A nanobody against an Atribacteria tetratricopeptide repeat protein

The nanobody covers a helical face of this tetratricopeptide repeat protein from an Atribacteria bacterium, where leucine, isoleucine and tyrosine side chains lie beside lysines. It also touches a stretch rich in serine and proline near the N terminus. Nothing here has been assayed: all structures and effects on binding are model predictions.

Target: MKALDLATSSSSPPSGNTGIIIYLNTRIGYIYYEKKKYSQAIKYLEKAEVMSPHYLEAVYYLGLSYDKIGEKEKARKFLSRVIELAPQSEFAQEAEKKLKKFE

Starting binder: EVQLLESGGGLVQPGGSLRLSCAASGREFFIFQVGWFRQAPGKGREFVATIDPFGGTTYYGDSVKGRFTISRDNSKNTAYLQMNSLRAEDTAVYYCAAWDLAVASSVTLKYVSYWGQGTQVTVSS

Computed backbone of the complex, before any changes:
């Protein structure tokens, strides 16, 4: 911790560092999902998804969260996107399992 | 809503040290990026340091890099700024800042969601 960021050269944090914002919102959303606070999870996961519609972890947990609050069509939309974007990923495998239960 | 309460300011000699604290209340602390800005008389607010919600990534302004360390303890809803090797030019009001990352598009002054009231740090012989 103490020396970790001594190498930073900026007098302010990077104003356009969207990657870290996407990652942090996804992490916060995941924590709310694990706490079964699905509406809060959606708030943070949607921020990440809006900033990067291809960020698989956020899209996956957004789909799961919508399923948990009974929004089946939105859940299907996001889980299908995971499969479309990365069909060979572990996220896609889990999304396929979930979607079969919708049928 | 959210309140941020700074403490630990005061008068110190050049080369000395101070530790500022920022205690947060009102909402869960782990959802916030937290940081410090400072404002010297007649100047705008200058970025000092920021730390991510989980403590993994920190950033520092060039003028304080190597001398100041930001940290947080989420179990105590508190962030800290350890200030070492203090100089006269560090004299300022120090403000705790928090960003709600669901709202902020970047970790900059423009997107600060909540401000503390400020604590005075004076470095003088």
């Amino acid at each position: 911790m103490k020396a970790l960021d001594l190498a930073t050269s900026s007098s302010s944090p990077p104003s356009g560092n969207t990657g870290i914002i996407i990652y942090l919102n996804t992490r916060i959303g995941y924590i709310y999902y694990e706490k079964k606070k699905y509406s809060q999870a959606i708030k943070y996961l949607e921020k990440a998804e809006v900033m990067s519609p291809h960020y698989l972890e956020a899209v996956y947990y957004l789909g799961l969260s919508y399923d948990k609050i009974g929004e089946k069509e939105k859940a299907r939309k996001f889980l299908s996107r995971v499969i479309e974007l990365a069909p060979q990923s572990e996220f896609a495998q889990e999304a396929e399992k979930k979607l079969k239960k919708f049928e | 809503e959210v309140q941020l309460l700074e403490s630990g300011g005061g008068l110190v000699q050049p080369g000395g040290s101070l530790r500022l604290s920022c205690a947060a209340s009102g909402r869960e602390f782990f959802i916030f990026q937290v940081g410090w800005f400072r404002q010297a008389p007649g100047k705008g607010r200058e970025f000092v340091a920021t730390i991510d919600p989980f403590g993994g990534t920190t950033y520092y302004g060039d003028s304080v890099k190597g001398r100041f360390t930001i940290s947080r303890d989420n179990s105590k809803n508190t962030a800290y700024l350890q200030m070492n090797s203090l100089r006269a030019e560090d004299t300022a009001v120090y403000y705790c800042a928090a960003w709600d990352l669901a709202v902020a598009s970047s970790v900059t002054l423009k997107y600060v969601s909540y401000w503390g009231q400020g604590t005075q740090v004076t470095v003088s012989s």

Both chains are numbered sequentially, without an antibody numbering scheme. Each variant is built on the running best, initially the starting binder.

The first mutation is E28F, in CDR1, where the glutamate lies against target Y32 and hydrogen-bonds to it. Predicted affinity for the target is far lower than that of the running best. The model cannot place this variant reliably, perhaps because phenylalanine cannot keep the polar contact.

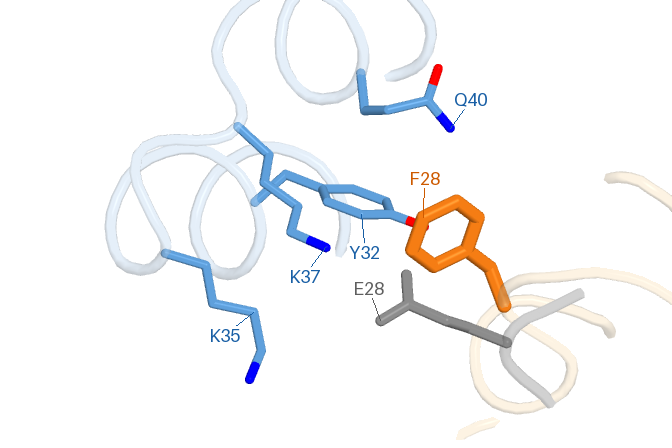
E28F near target Y32, K35, K37 and Q40, with the old side chain gray, the new one orange and target residues blue. In every panel, a dashed line is a polar contact in that particular model; the text follows the consensus of the predictions, so the two can differ.

F30V shrinks a CDR1 ring that rests on target I28, I31 and Y32. The predicted effect on binding is essentially nil, and the running best stays. Valine makes no lasting contact and binder E28 loses Y32, while binder A102 gains a backbone hydrogen bond to target N25, which may compensate.

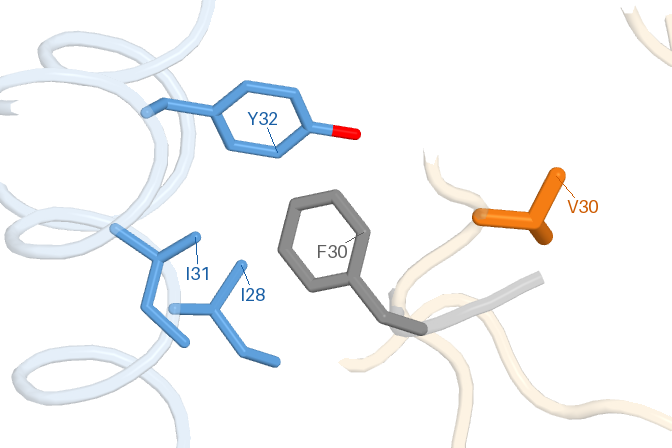
F30V beside target I28, I31 and Y32.

A102G removes a CDR3 methyl group that touches target K43 and Y44. So edited, the binder is predicted to bind more strongly, and it becomes the running best. The glycine backbone hydrogen-bonds to target N25, while binder D100 settles against target Y44 and binder L101 against target I28. Losing the methyl probably lets the loop fit more closely.

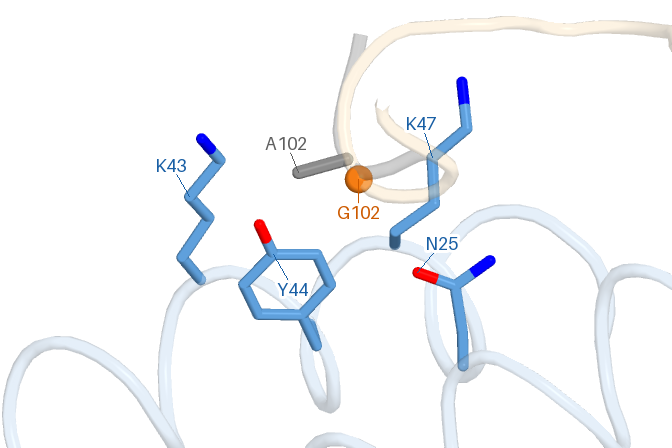
A102G with target N25, K43, Y44 and K47.

P53W replaces a CDR2 proline that sits against target L24. Predicted affinity falls far below the running best. No dependable complex emerges; tryptophan may be too bulky here, or the loop may need proline's rigidity.

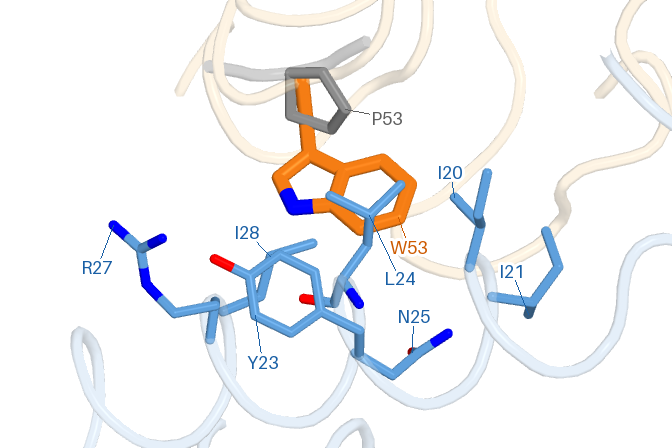
P53W, laid onto the earlier pose, near target L24, R27 and I28.

The next variant combines T57W, L101T and V107E. T57 in CDR2 has no stable contact; in CDR3, L101 lies against target L24 and I28 with a backbone hydrogen bond to N25, and V107 grazes target I21. The combination is predicted to reduce binding sharply. Its placement is uncertain, and polar side chains facing a hydrophobic patch are a plausible cause, though no mutation is isolated.

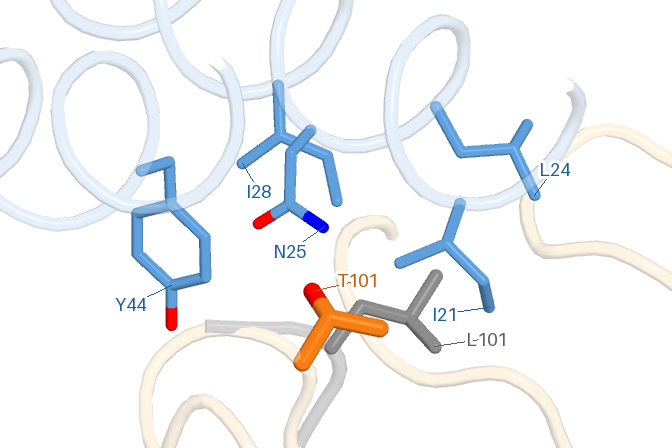
L101T, laid onto the earlier pose, among target I21, L24, N25, I28 and Y44.

V107F enlarges the valine that grazes target I21. With this mutation the binder is expected to bind more tightly, and it is carried forward. The ring reaches target N17 and I21, binder L101 also meets I21, and framework E46 and F47 pick up target S10. Better hydrophobic coverage seems to outweigh the losses, which include the bond from binder G102 to target N25.

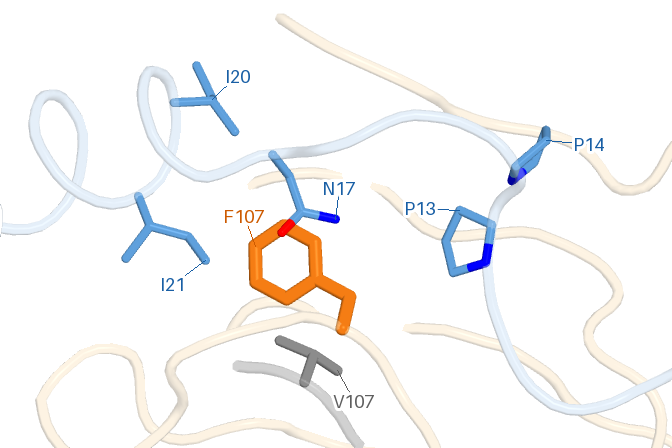
V107F near target P13, P14, N17, I20 and I21.

E28R reverses the charge of the CDR1 glutamate, which now forms a salt bridge with target K37 as well as contacting Y32. Predicted affinity is far lower than for the running best. The model finds no convincing arrangement, consistent with replacing an attraction to the lysine with a repulsion.

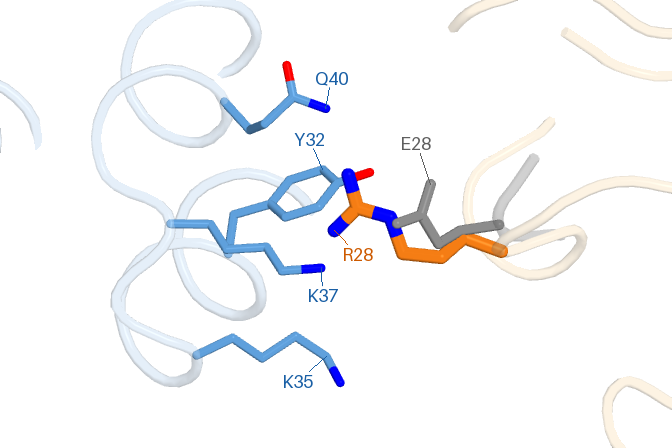
E28R, laid onto the earlier pose, near target Y32, K35, K37 and Q40.

D52E lengthens a CDR2 aspartate that lies against target L24. The predicted effect is a large loss of binding. There is no trustworthy structure to inspect, but since the charge is unchanged, side-chain length or loop shape probably matters.

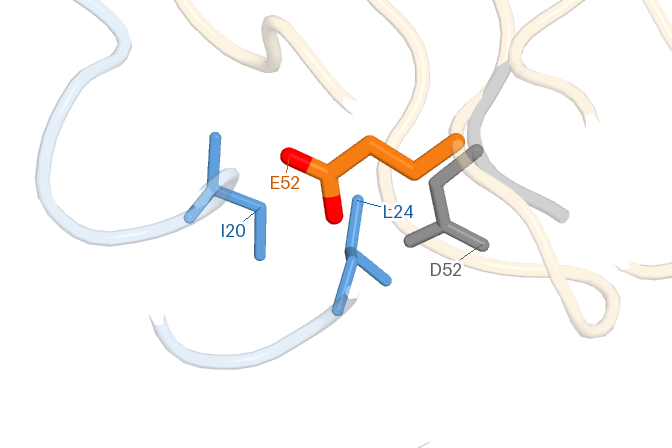
D52E, laid onto the earlier pose, beside target I20 and L24.

G102A, F107V and T108S together undo both retained mutations and trim a neighbor. G102 only brushes target N25, K43, Y44 and K47, F107 covers target N17 and I21, and T108 has no lasting contact. This binder is predicted to bind much less strongly. A102 again meets target K43 and Y44, V107 and S108 make only glancing contacts, and binder D100 loses its salt bridge to K43. The reversions are the likely cause, given the earlier gains.

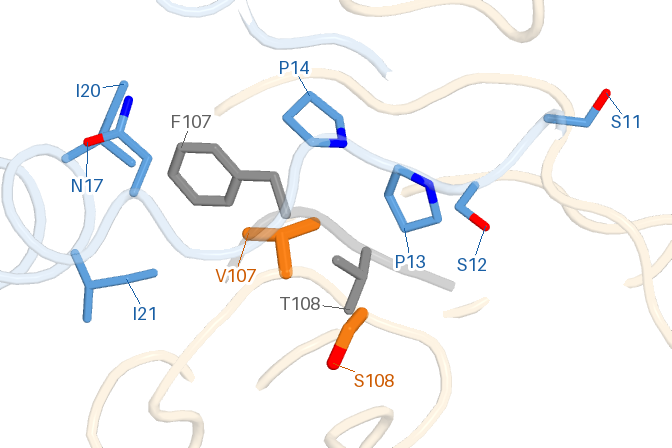
F107V and T108S near target S11, P13, N17 and I21.

E28T puts a short, neutral side chain in place of the glutamate that engages target Y32 and K37. Predicted affinity is far below the running best. The model cannot settle on a complex, which suggests that polarity alone is no substitute for glutamate's reach and charge.

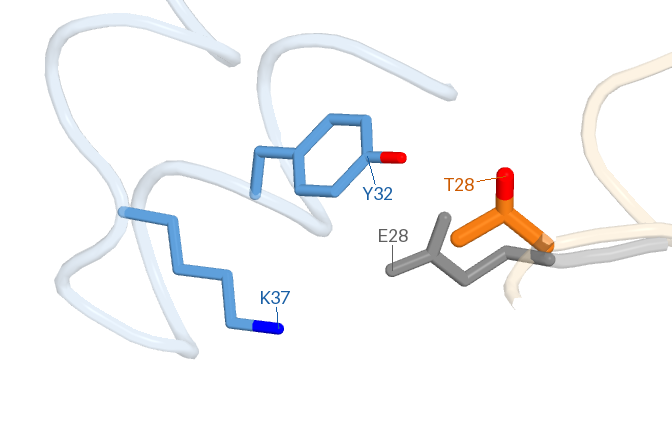
E28T, laid onto the earlier pose, with target Y32 and K37.

Y59H, L101M and S105G come next. Y59 in CDR2 skims target N17 and I20, L101 contacts target I21, L24, N25 and I28, and S105 in CDR3 hydrogen-bonds to target K47. The set is predicted to reduce binding. The binder shifts: H59 meets target P14 and M101 keeps leucine's contacts, but G105 lacks the bond to K47, and contacts with target S10 and N17 go. The missing serine hydroxyl may contribute, though it is not tested alone.

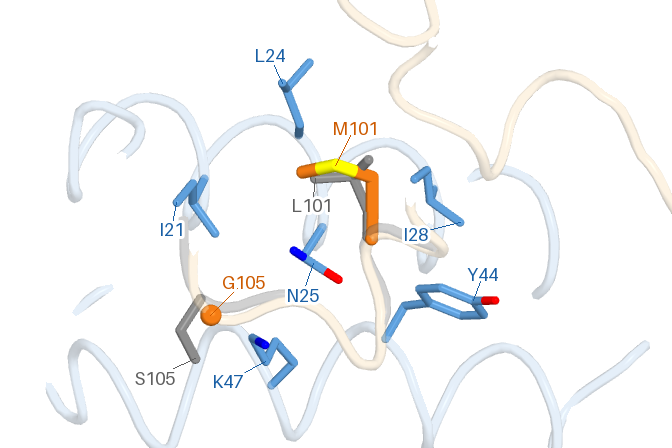
L101M and S105G with target I21, L24, N25, I28, Y44 and K47.

L109M changes a CDR3 leucine that lightly touches target S11. The variant is expected to bind about as strongly, so the running best stands. Methionine finds no regular partner, suggesting that this position contributes little.

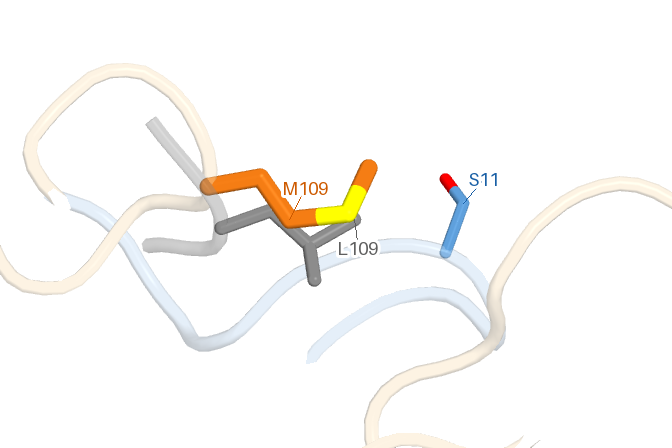
L109M near target S11.

D52S, V103K and A104S alter the aspartate against target L24 and the CDR3 residues whose backbones hydrogen-bond to target K47. Predicted affinity is much lower than that of the running best. S104 keeps its bond, but K103 does not, and S52 loses L24. Either loss could matter, as could bringing a lysine near K47.

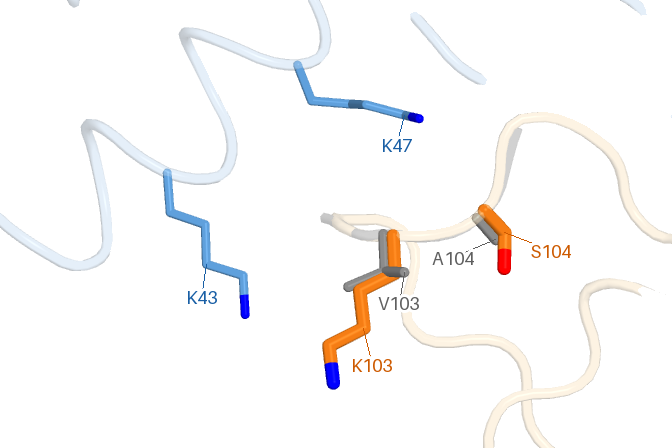
A104S and V103K beside target K43 and K47.

E28W places a large ring where glutamate engages target Y32 and K37. It is predicted to reduce binding, though less severely than the other replacements here. In a shifted complex, tryptophan lies against Y32 without the hydrogen bond or salt bridge, so its broad surface may partly make up for them.

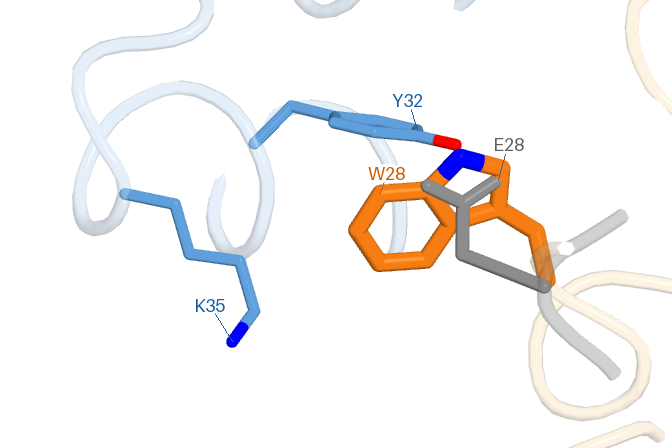
E28W with target Y32 and K35, the old binder laid onto the new pose.

F107A removes the ring that covers target N17 and I21. The edited binder is predicted to bind less strongly. It shifts, and A107 forms a backbone hydrogen bond with target G16, but binder L101 loses target I21 and the framework loses S10. As with valine, a small side chain apparently covers I21 too poorly.

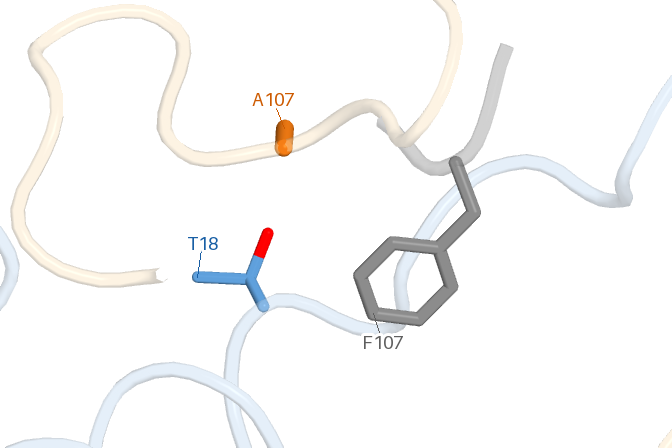
F107A near target T18, the old binder laid onto the new pose.

R27Q, I31V and Y59D arrive together. In CDR1, binder R27 sits near the like-charged target K43 and binder I31 rests on target Y32 and Y44; binder Y59 skims target N17 and I20. Predicted affinity is higher, making this the running best. The binder shifts, with Q27 brushing Y44, V31 keeping both tyrosines and D59 making no consistent contact. Binder D100 and L101 gain packing against Y44, while the framework lets go of target S10 and S12. Relief of charge repulsion is a plausible reason, but the mutations cannot be credited separately.

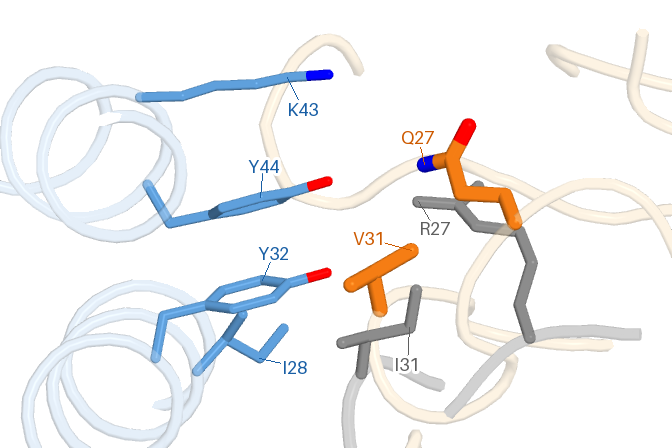
I31V and R27Q among target I28, Y32, K43 and Y44.

D100H replaces the CDR3 aspartate that forms a salt bridge with target K43 and both touches and hydrogen-bonds to Y44. The predicted result is a steep drop in binding. No reliable placement is found, probably because histidine is bulkier and lacks the negative charge.

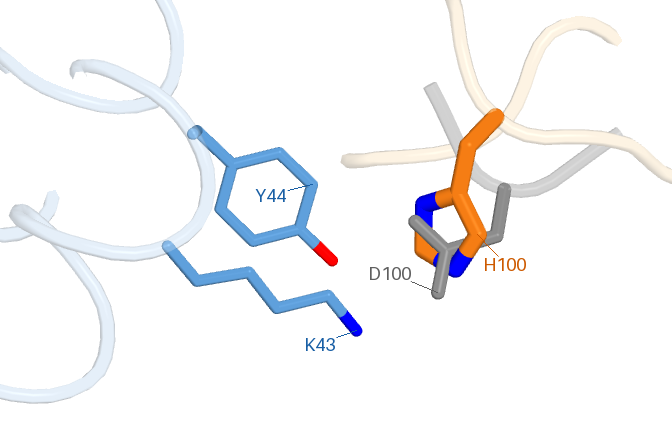
D100H, laid onto the earlier pose, with target K43 and Y44.

The best design overall carries R27Q, I31V, Y59D, A102G and V107F. It is predicted to bind far better than the starting binder, and its interface is modelled with confidence.

Final binder: EVQLLESGGGLVQPGGSLRLSCAASGQEFFVFQVGWFRQAPGKGREFVATIDPFGGTTDYGDSVKGRFTISRDNSKNTAYLQMNSLRAEDTAVYYCAAWDLGVASSFTLKYVSYWGQGTQVTVSS

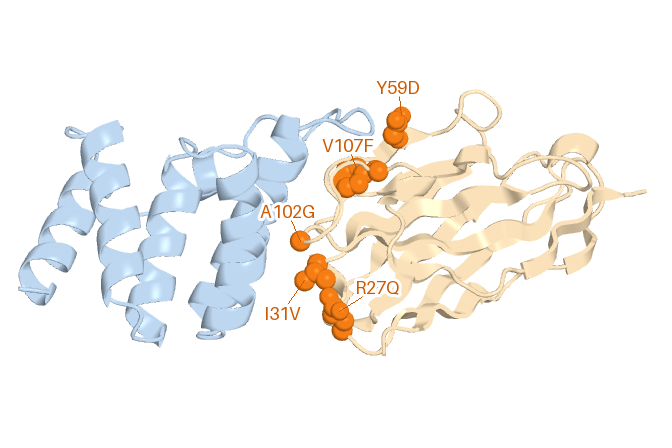
The final complex, with the target pale blue, the binder pale orange and side chains that differ from the start as orange spheres.

The predictions favor hydrophobic cover for target I21, L24 and I28, supplied by binder P53, F54, L101 and F107, although F54 is never varied. Around that patch they favor acidic side chains facing lysines: binder E28 for target K37 and Y32, and binder D100 for target K43 and Y44. They also favor the short D52 against target L24, glycine at binder position 102, and hydrogen bonds to target K47 from binder S105 and the backbones of V103 and A104. Binder V31 rests on both target tyrosines, and binder positions 30 and 109 tolerate the changes tried. The mutations to avoid replace E28 or D100, enlarge D52 or P53, or shrink F107. Positive charge near target K43 and K47 also looks unfavorable, though that evidence comes only from combined mutations.